# Fitting a minibinder to a PAC domain-containing protein

A tyrosine sits on a helix of the target, a PAC domain-containing protein, between a hydrophobic patch and a basic stretch. An 86-residue minibinder lays its second and third helices around it. All structures and outcomes here are computed, reflecting how a model judges each variant's interface, and none is measured.

Target: MLENISLEETLVGYYTWNIGQNLIYLDAVAARLREFSAEKAACGIPVEDFIAQIESGSRARVAKAVYNSLTNGVFYDQEYRIQLKSGGFRWLRTTGRVLLDSDQLPIMAMGTVRDVSAGKILLM

Starting binder: MEELKRELEKLEREFRERLKKVKTPGGFLQARIDFSRETHRVLRKHGVDPKLRSKYVPIRFDEEEIQPMAEDKEELKELIKLFDED

Computed backbone of the complex, before any changes:
């Protein structure tokens, strides 16, 4: 249905998460998509602030998926709607994987975020 | 291993005290992640495979443990149920 949405029209944001410090760092695209300032994106953002952006009713599902990815090593791939400060909503698809230290402890996660709102309009 | 049991019991008590202050699903998530990492380290210290955590630290919750003034109370209850279903 939306296979011909060009990848050139969908910018990819990138993030890294220092799990031990609970600081998520965003590139410029990811920061824009999630409405975080460049300053916050560079200084690190706690995961709680990301969960708080998620539309009410989806926070539990996404929070559990994050936990499962960290503890079970499952590839993280979730779609959810965030509430924009500018008004309205944005559908995001966020992917990620976990890095382990030599003791198999999760220490970092990294992945992508994309605006997938265009696909949701066609499914209405 | 009595030392292992004592260390895990201490971590569980600290975790449950932290849960009394949790107000949001994100706060619960972070508390749970921290607890998982702390117990992982203790298990490794004692030569136990961290994949066996649930056998050494079987955690169950109920709605009584939800902070009465929590934000997003219904979603926090749902999150707790999802963890209990593991």
């Amino acid at each position: 249905m939306l296979e011909n949405i060009s990848l050139e029209e969908t910018l990819v944001g990138y993030y890294t998460w220092n799990i031990g410090q609970n600081l998520i760092y965003l590139d410029a695209v990811a920061a824009r998509l999630r409405e975080f300032s460049a300053e916050k994106a560079a200084c690190g953002i706690p995961v709680e602030d990301f969960i708080a952006q998620i539309e009410s009713g989806s926070r539990a599902r996404v929070a559990k998926a994050v936990y499962n990815s960290l503890t079970n090593g499952v590839f993280y791939d979730q779609e959810y709607r965030i509430q924009l400060k500018s008004g309205g909503f944005r559908w995001l698809r966020t992917t990620g994987r976990v890095l382990l230290d030599s003791d198999q402890l999760p220490i970092m996660a990294m992945g992508t975020v994309r605006d997938v709102s265009a696909g949701k309009i066609l499914l209405m | 291993m009595e030392e292992l049991k004592r260390e895990l019991e201490k971590l569980e008590r600290e975790f449950r005290e932290r849960l009394k202050k949790v107000k949001t699903p994100g706060g619960f998530l972070q508390a749970r992640i921290d607890f998982s990492r702390e117990t992982h380290r203790v298990l490794r210290k004692h030569g136990v495979d961290p994949k066996l955590r649930s056998k050494y630290v079987p955690i169950r919750f109920d709605e009584e443990e939800i902070q009465p003034m929590a934000e997003d109370k219904e979603e926090l209850k749902e999150l707790i149920k999802l963890f209990d279903e593991d």

Each round edits the reference, meaning the best design so far. Residues are the binder's unless marked as the target's.

## The hydrophobic patch and basic stretch

Problem 1. L29 nestles among target V47, I51, A63, V66 and Y67. R32 touches that tyrosine, while D72 and E75 pair with target R59. True or false: L29F, R32K, D72K and E75F together would outperform the reference.

Solution. False, predicted binding is far worse, with no reliable pose. Crowding the patch and removing the acids are both plausible causes.

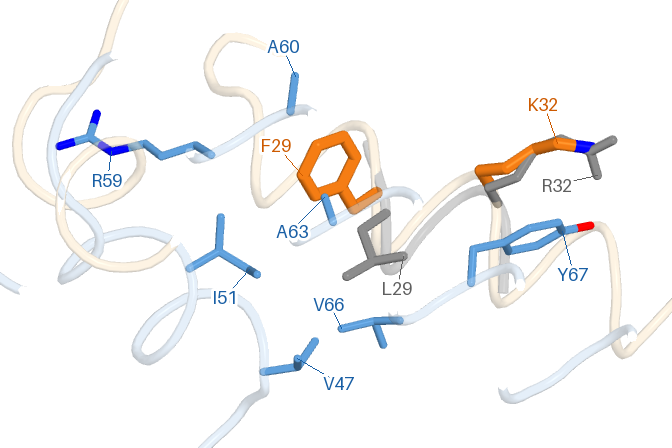
L29F and R32K overlaid on the earlier pose near target I51, V66 and Y67, with old side chains gray, new ones orange and target residues blue. Only one of the repeated predictions is pictured each time, with dashes for its possible hydrogen bonds; the text follows the consensus of the predictions, so the two can differ.

Problem 2. R44 grazes target D103, and E75 binds target R59 and the backbone from G57 to R59. Would R44I with E75D make the binder better?

Solution. Probably, yes, and this becomes the reference. I44 rests against target D103. D75 keeps the salt bridge and hydrogen-bonds to target S56 and G57. The shorter acid may fit better, though either edit could be responsible.

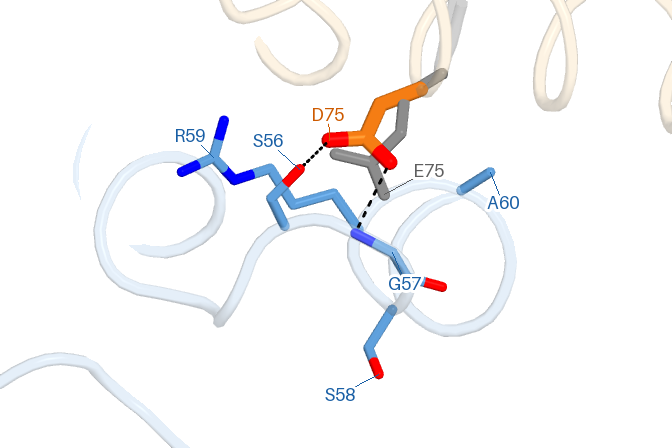
E75D beside target S56, G57 and R59.

Problem 3. R6 lies off the interface, while Q30 hydrogen-bonds to target N22 and touches V47 and E48. Do R6K and Q30R reduce affinity?

Solution. No, predicted affinity seems steady, and the reference stays. R30 still touches target N22 and E48 but loses the hydrogen bond, which appears dispensable.

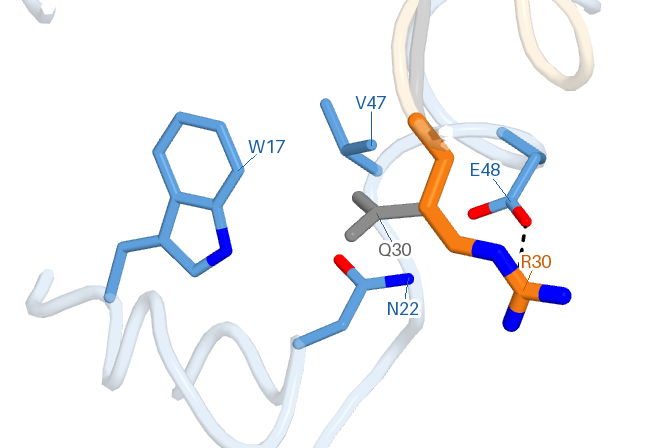
Q30R near target N22 and E48.

Problem 4. E78, L79 and L82 cover target A60, with the leucines also reaching K64. R53 grazes target Y67. Would R53W, E78K, L79E and L82F be a gain or a loss?

Solution. A large predicted loss, leaving no trustworthy pose. One suspect is L79E, which puts a charge where leucine covers the target's alanines.

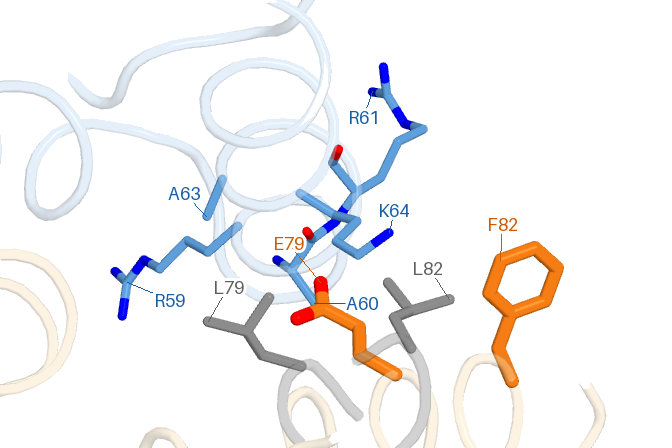
L79E and L82F overlaid on the earlier pose near target A60, A63 and K64.

## Around the target's tyrosine

Problem 5. G27 grazes target E48, Q30 bonds to target N22, R32 leans on target Y67, and D84 makes no lasting contact. Do G27E, Q30R, R32M and D84N undermine the reference?

Solution. No, they build on it in the prediction and are all carried forward. R30 hydrogen-bonds to the backbone of target I19 and G20, while E27 and N84 add no contacts. M32 may suit the tyrosine's ring, but no edit is isolated.

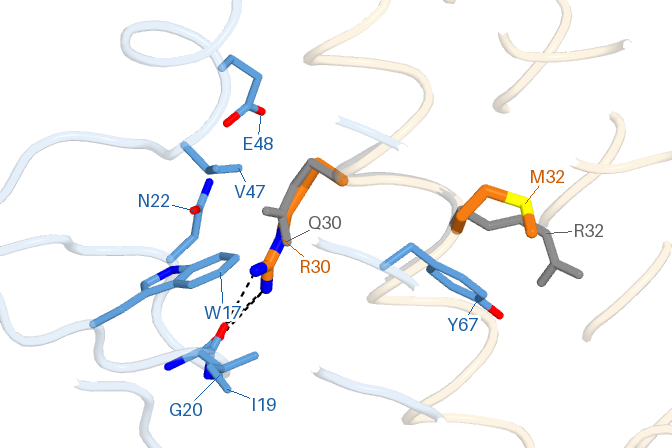
Q30R and R32M with target I19, G20 and Y67.

Problem 6. S36 touches target Y67, and R60 is off the interface. True or false: S36Y with R60E would outperform the reference.

Solution. False, they are predicted to tie, so neither edit is kept. Y36 also reaches target T71 and P106, but R37 leaves target I19, perhaps offsetting that.

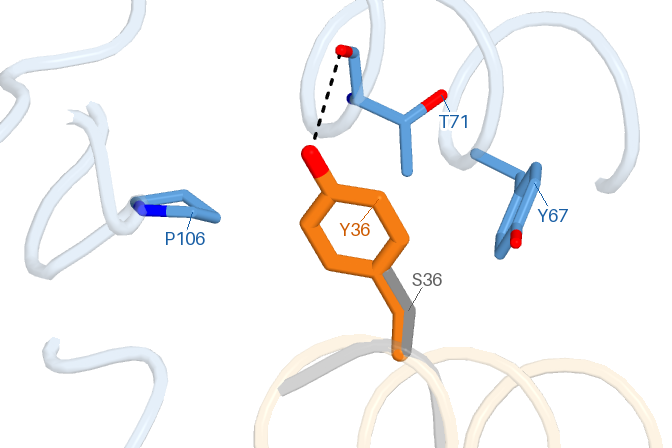
S36Y with target Y67, T71 and P106.

Problem 7. M32 and S36 both lie against target Y67. Would M32Q with S36Y make the binder better?

Solution. Probably not; it looks unchanged, and the reference stands. Q32 still meets the ring, suggesting methionine is not essential. Y36 spreads as before, and R30 trades its backbone bonds for a salt bridge to target E48.

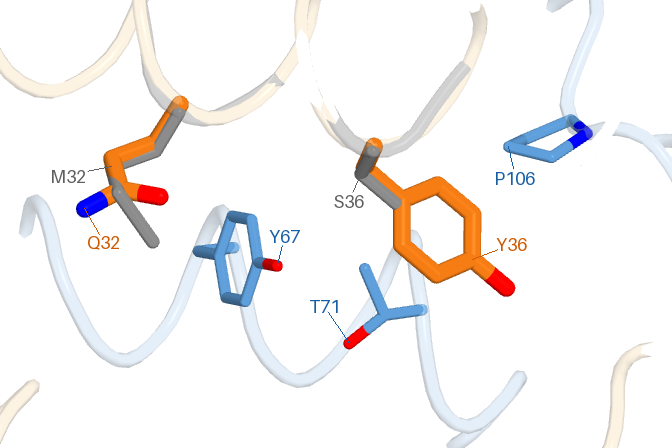
S36Y and M32Q around target Y67, T71 and P106.

Problem 8. P25 touches target R59, E27 grazes target E48, and M32 and F83 contact target Y67, with F83 also on K64. Do P25V, E27K, M32L and F83Y reduce affinity?

Solution. No, computed affinity holds, and the reference remains. V25 adds target I51, while Y83 loses target K64 and S36 leaves the tyrosine. These small changes may cancel.

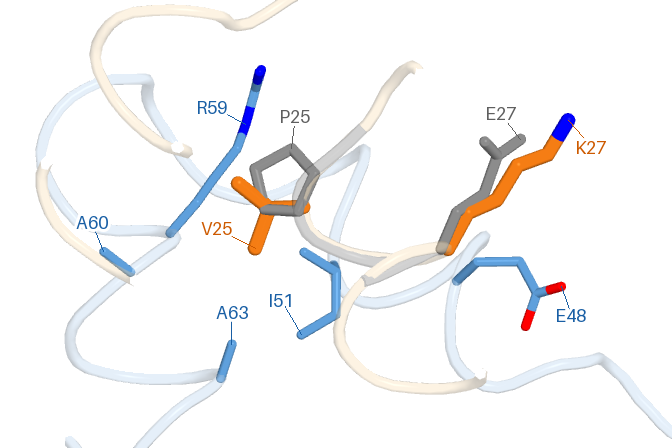
P25V and E27K near target E48, I51 and R59.

## The rims of the site

Problem 9. G26 skims target E48 and I51, and R41 skims target L105. R53 hydrogen-bonds to target Y67, and D72 pairs with target R59. Would G26D, R41Q, R53L and D72S be a gain or a loss?

Solution. A heavy predicted loss, with no dependable pose. Aspartate may be crowded or repelled beside target E48, and the partners of target Y67 and R59 disappear too.

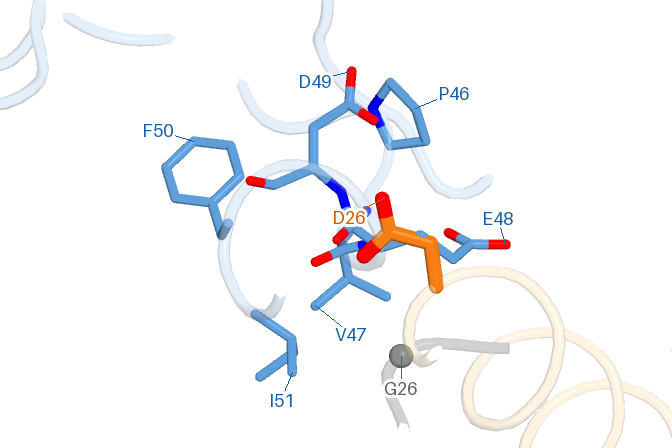
G26D overlaid on the earlier pose near target E48 and I51.

Problem 10. I33 contacts target W17 and L70, I44 target D103, D72 target R59, and L82 target A60 and K64. Do I33V, I44Y, D72W and L82W undermine the reference?

Solution. Yes, severely, in the prediction. The aromatics find new contacts, at target S102, A52 and R61 respectively. But V33 loses target W17, W72 cannot form a salt bridge, and D75 loses its hydrogen bonds, which probably matters more.

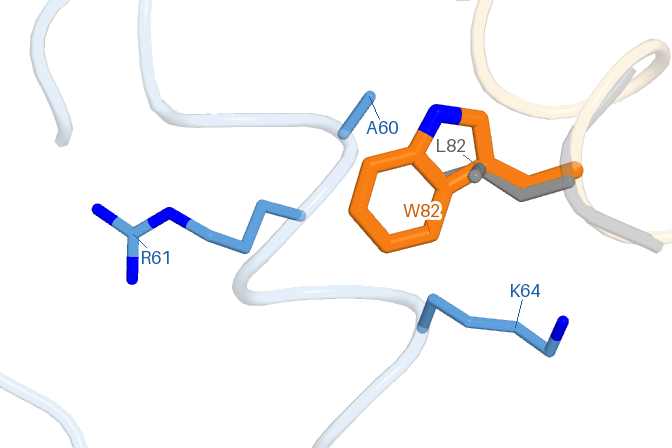
L82W beside target A60, R61 and K64.

Problem 11. E27 skims target E48, S36 and R53 meet target Y67, and L82 covers target A60 and K64. True or false: E27L, S36V, R53K and L82A would outperform the reference.

Solution. False, they are predicted to underperform. L27 and V36 make contact, but K53 drops the bond to the tyrosine and A82 uncovers target A60. Either loss could contribute.

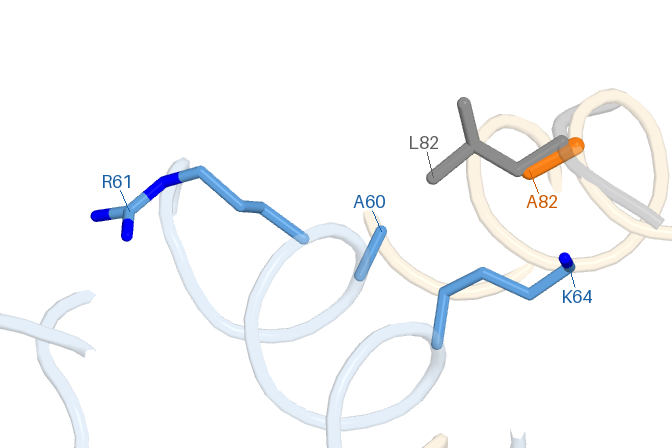
L82A beside target A60 and K64.

Problem 12. F15, F28 and R60 have no lasting target contact, and S36 touches target Y67. Would F15Y, F28L, S36Y and R60E make the binder better?

Solution. Probably not; it looks worse. Y36 reaches target T71 and P106 but misses Y67. Since S36Y with R60E tied earlier, the phenylalanine edits are implicated, perhaps through the binder's own packing.

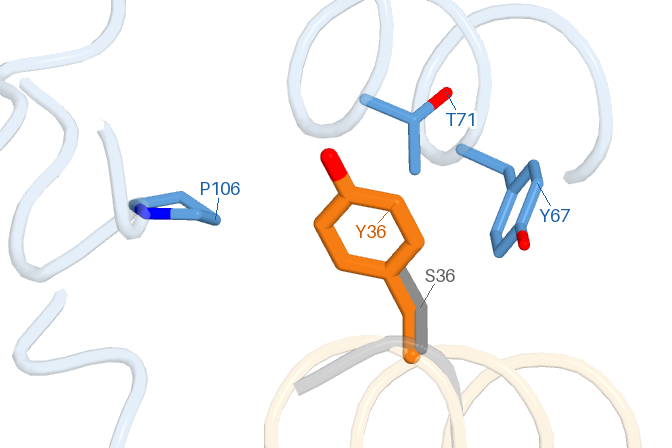
S36Y with target Y67, T71 and P106.

## The contact helices from end to end

Problem 13. L29 fills the hydrophobic patch, while E27, I44 and P50 lie by target E48, D103 and Q104 respectively. Do E27V, L29V, I44L and P50K reduce affinity?

Solution. Yes, predicted affinity falls. K50 hydrogen-bonds to target Q104, but V29 no longer reaches target I51 or V66. Valine may be too short here.

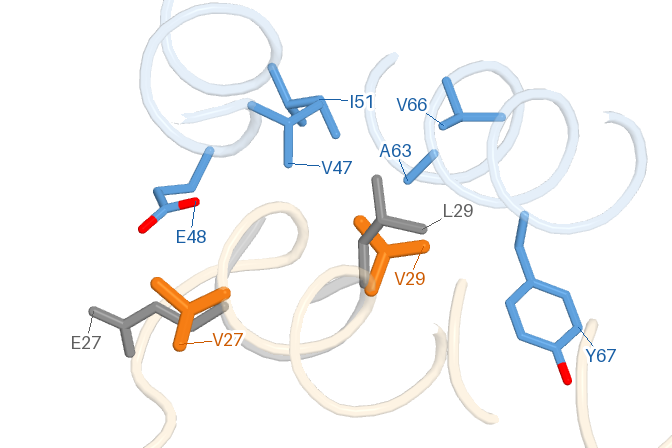
L29V and E27V near target E48, I51 and V66.

Problem 14. R41 skims target L105, D75 holds target S56, G57 and R59, F83 contacts target K64 and Y67, and D86 pairs with that lysine. Would R41E, D75P, F83L and D86I be a gain or a loss?

Solution. A predicted loss. P75 forfeits the hydrogen bonds and salt bridge, I86 cannot pair with target K64, and L83 leaves it. The basic stretch probably misses its acids.

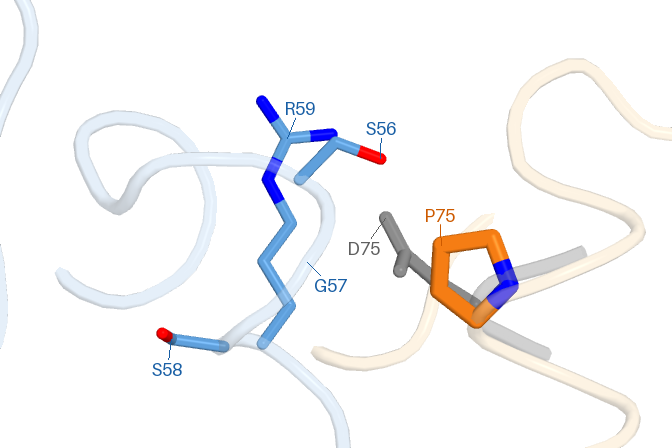
D75P beside target S56, G57 and R59.

Problem 15. R30 and R37 bond to the target backbone, at I19 and G20 and at P106 respectively. L82 and F83 flank target K64. Do R30Q, R37E, L82E and F83H undermine the reference?

Solution. Yes, predicted binding drops sharply and the pose shifts. Q30 and E37 only brush the target, while E82 and H83 lose steady contact. Earlier references carried Q30, so the other edits are likelier causes.

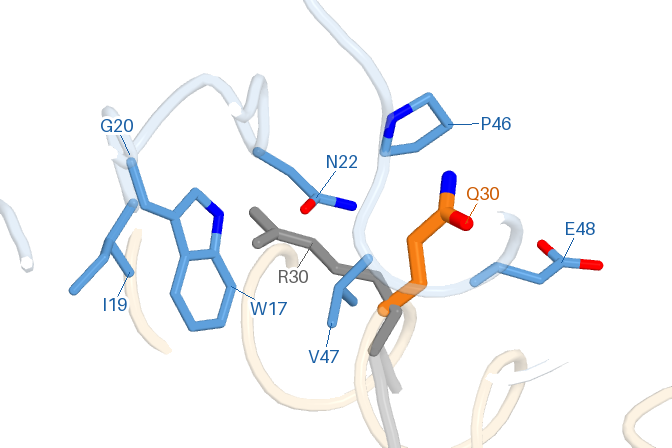
R30Q near target I19, G20, N22 and E48.

Problem 16. P25 touches target R59, S36 touches target Y67, and K55 and Q67 lie off the interface. True or false: P25V, S36Y, K55E and Q67N would outperform the reference.

Solution. True in the prediction, and this becomes the reference. V25 adds target I51, Y36 adds target T71 and P106, and R30 switches to pairing with target E48. Broader packing may help, but P25V and S36Y each appeared in ties, so contacts do not fully explain the gain.

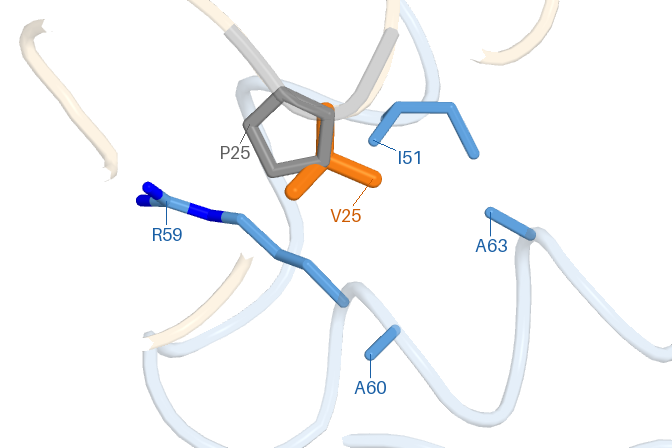
P25V beside target I51 and R59.

Problem 17. V25 lies on target I51 and R59, and I44 on target D103. Would V25Y with I44N make the binder better?

Solution. Probably not; it looks unchanged, and the reference stays. Y25 and N44 hydrogen-bond to the backbone of target I51 and D103 respectively. However, L29 leaves that isoleucine and D75 loses its bond to target G57, perhaps cancelling the benefit.

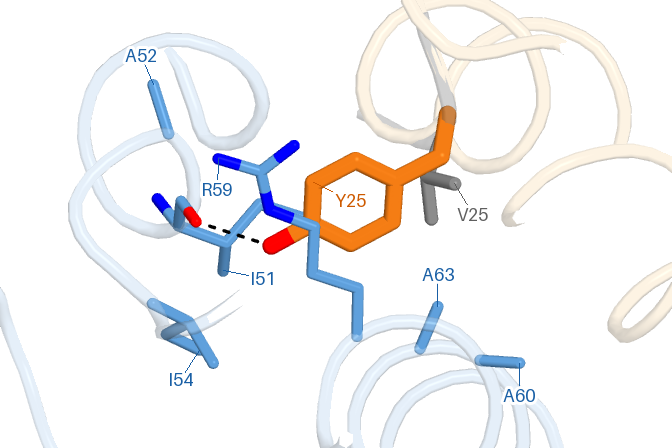
V25Y near target I51, R59 and A63.

## The whole interface

The best design comes from round 16 and retains the edits of rounds 2 and 5. It is predicted to bind far better than the start, with a confidently modelled interface.

Final binder: MEELKRELEKLEREFRERLKKVKTVGEFLRAMIDFYRETHRVLIKHGVDPKLRSEYVPIRFDEEEINPMAEDKEDLKELIKLFNED

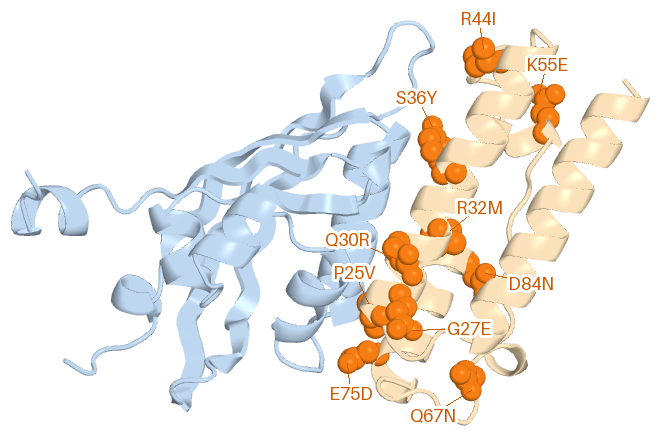
The final complex, with the target pale blue, the binder pale orange and side chains that differ from the start as orange spheres.

The predictions favor a hydrophobic center: L29 in the patch around target I51 and V66, I33 on target W17 and L70, and L79, L82 and F83 along the target helix from A60 to Y67. They also favor acids at 72 and 75 for target R59, and at 86 for target K64. R37 and H40 hold the target loop from D103 to P106, while positions 25, 30, 32, 36 and 44 accept more variety.

Although the evidence comes from combined edits, the predictions argue against resizing L29 or I33, charging the third helix's hydrophobic face, removing those acids, reversing the charge at 37, or disturbing F15 and F28.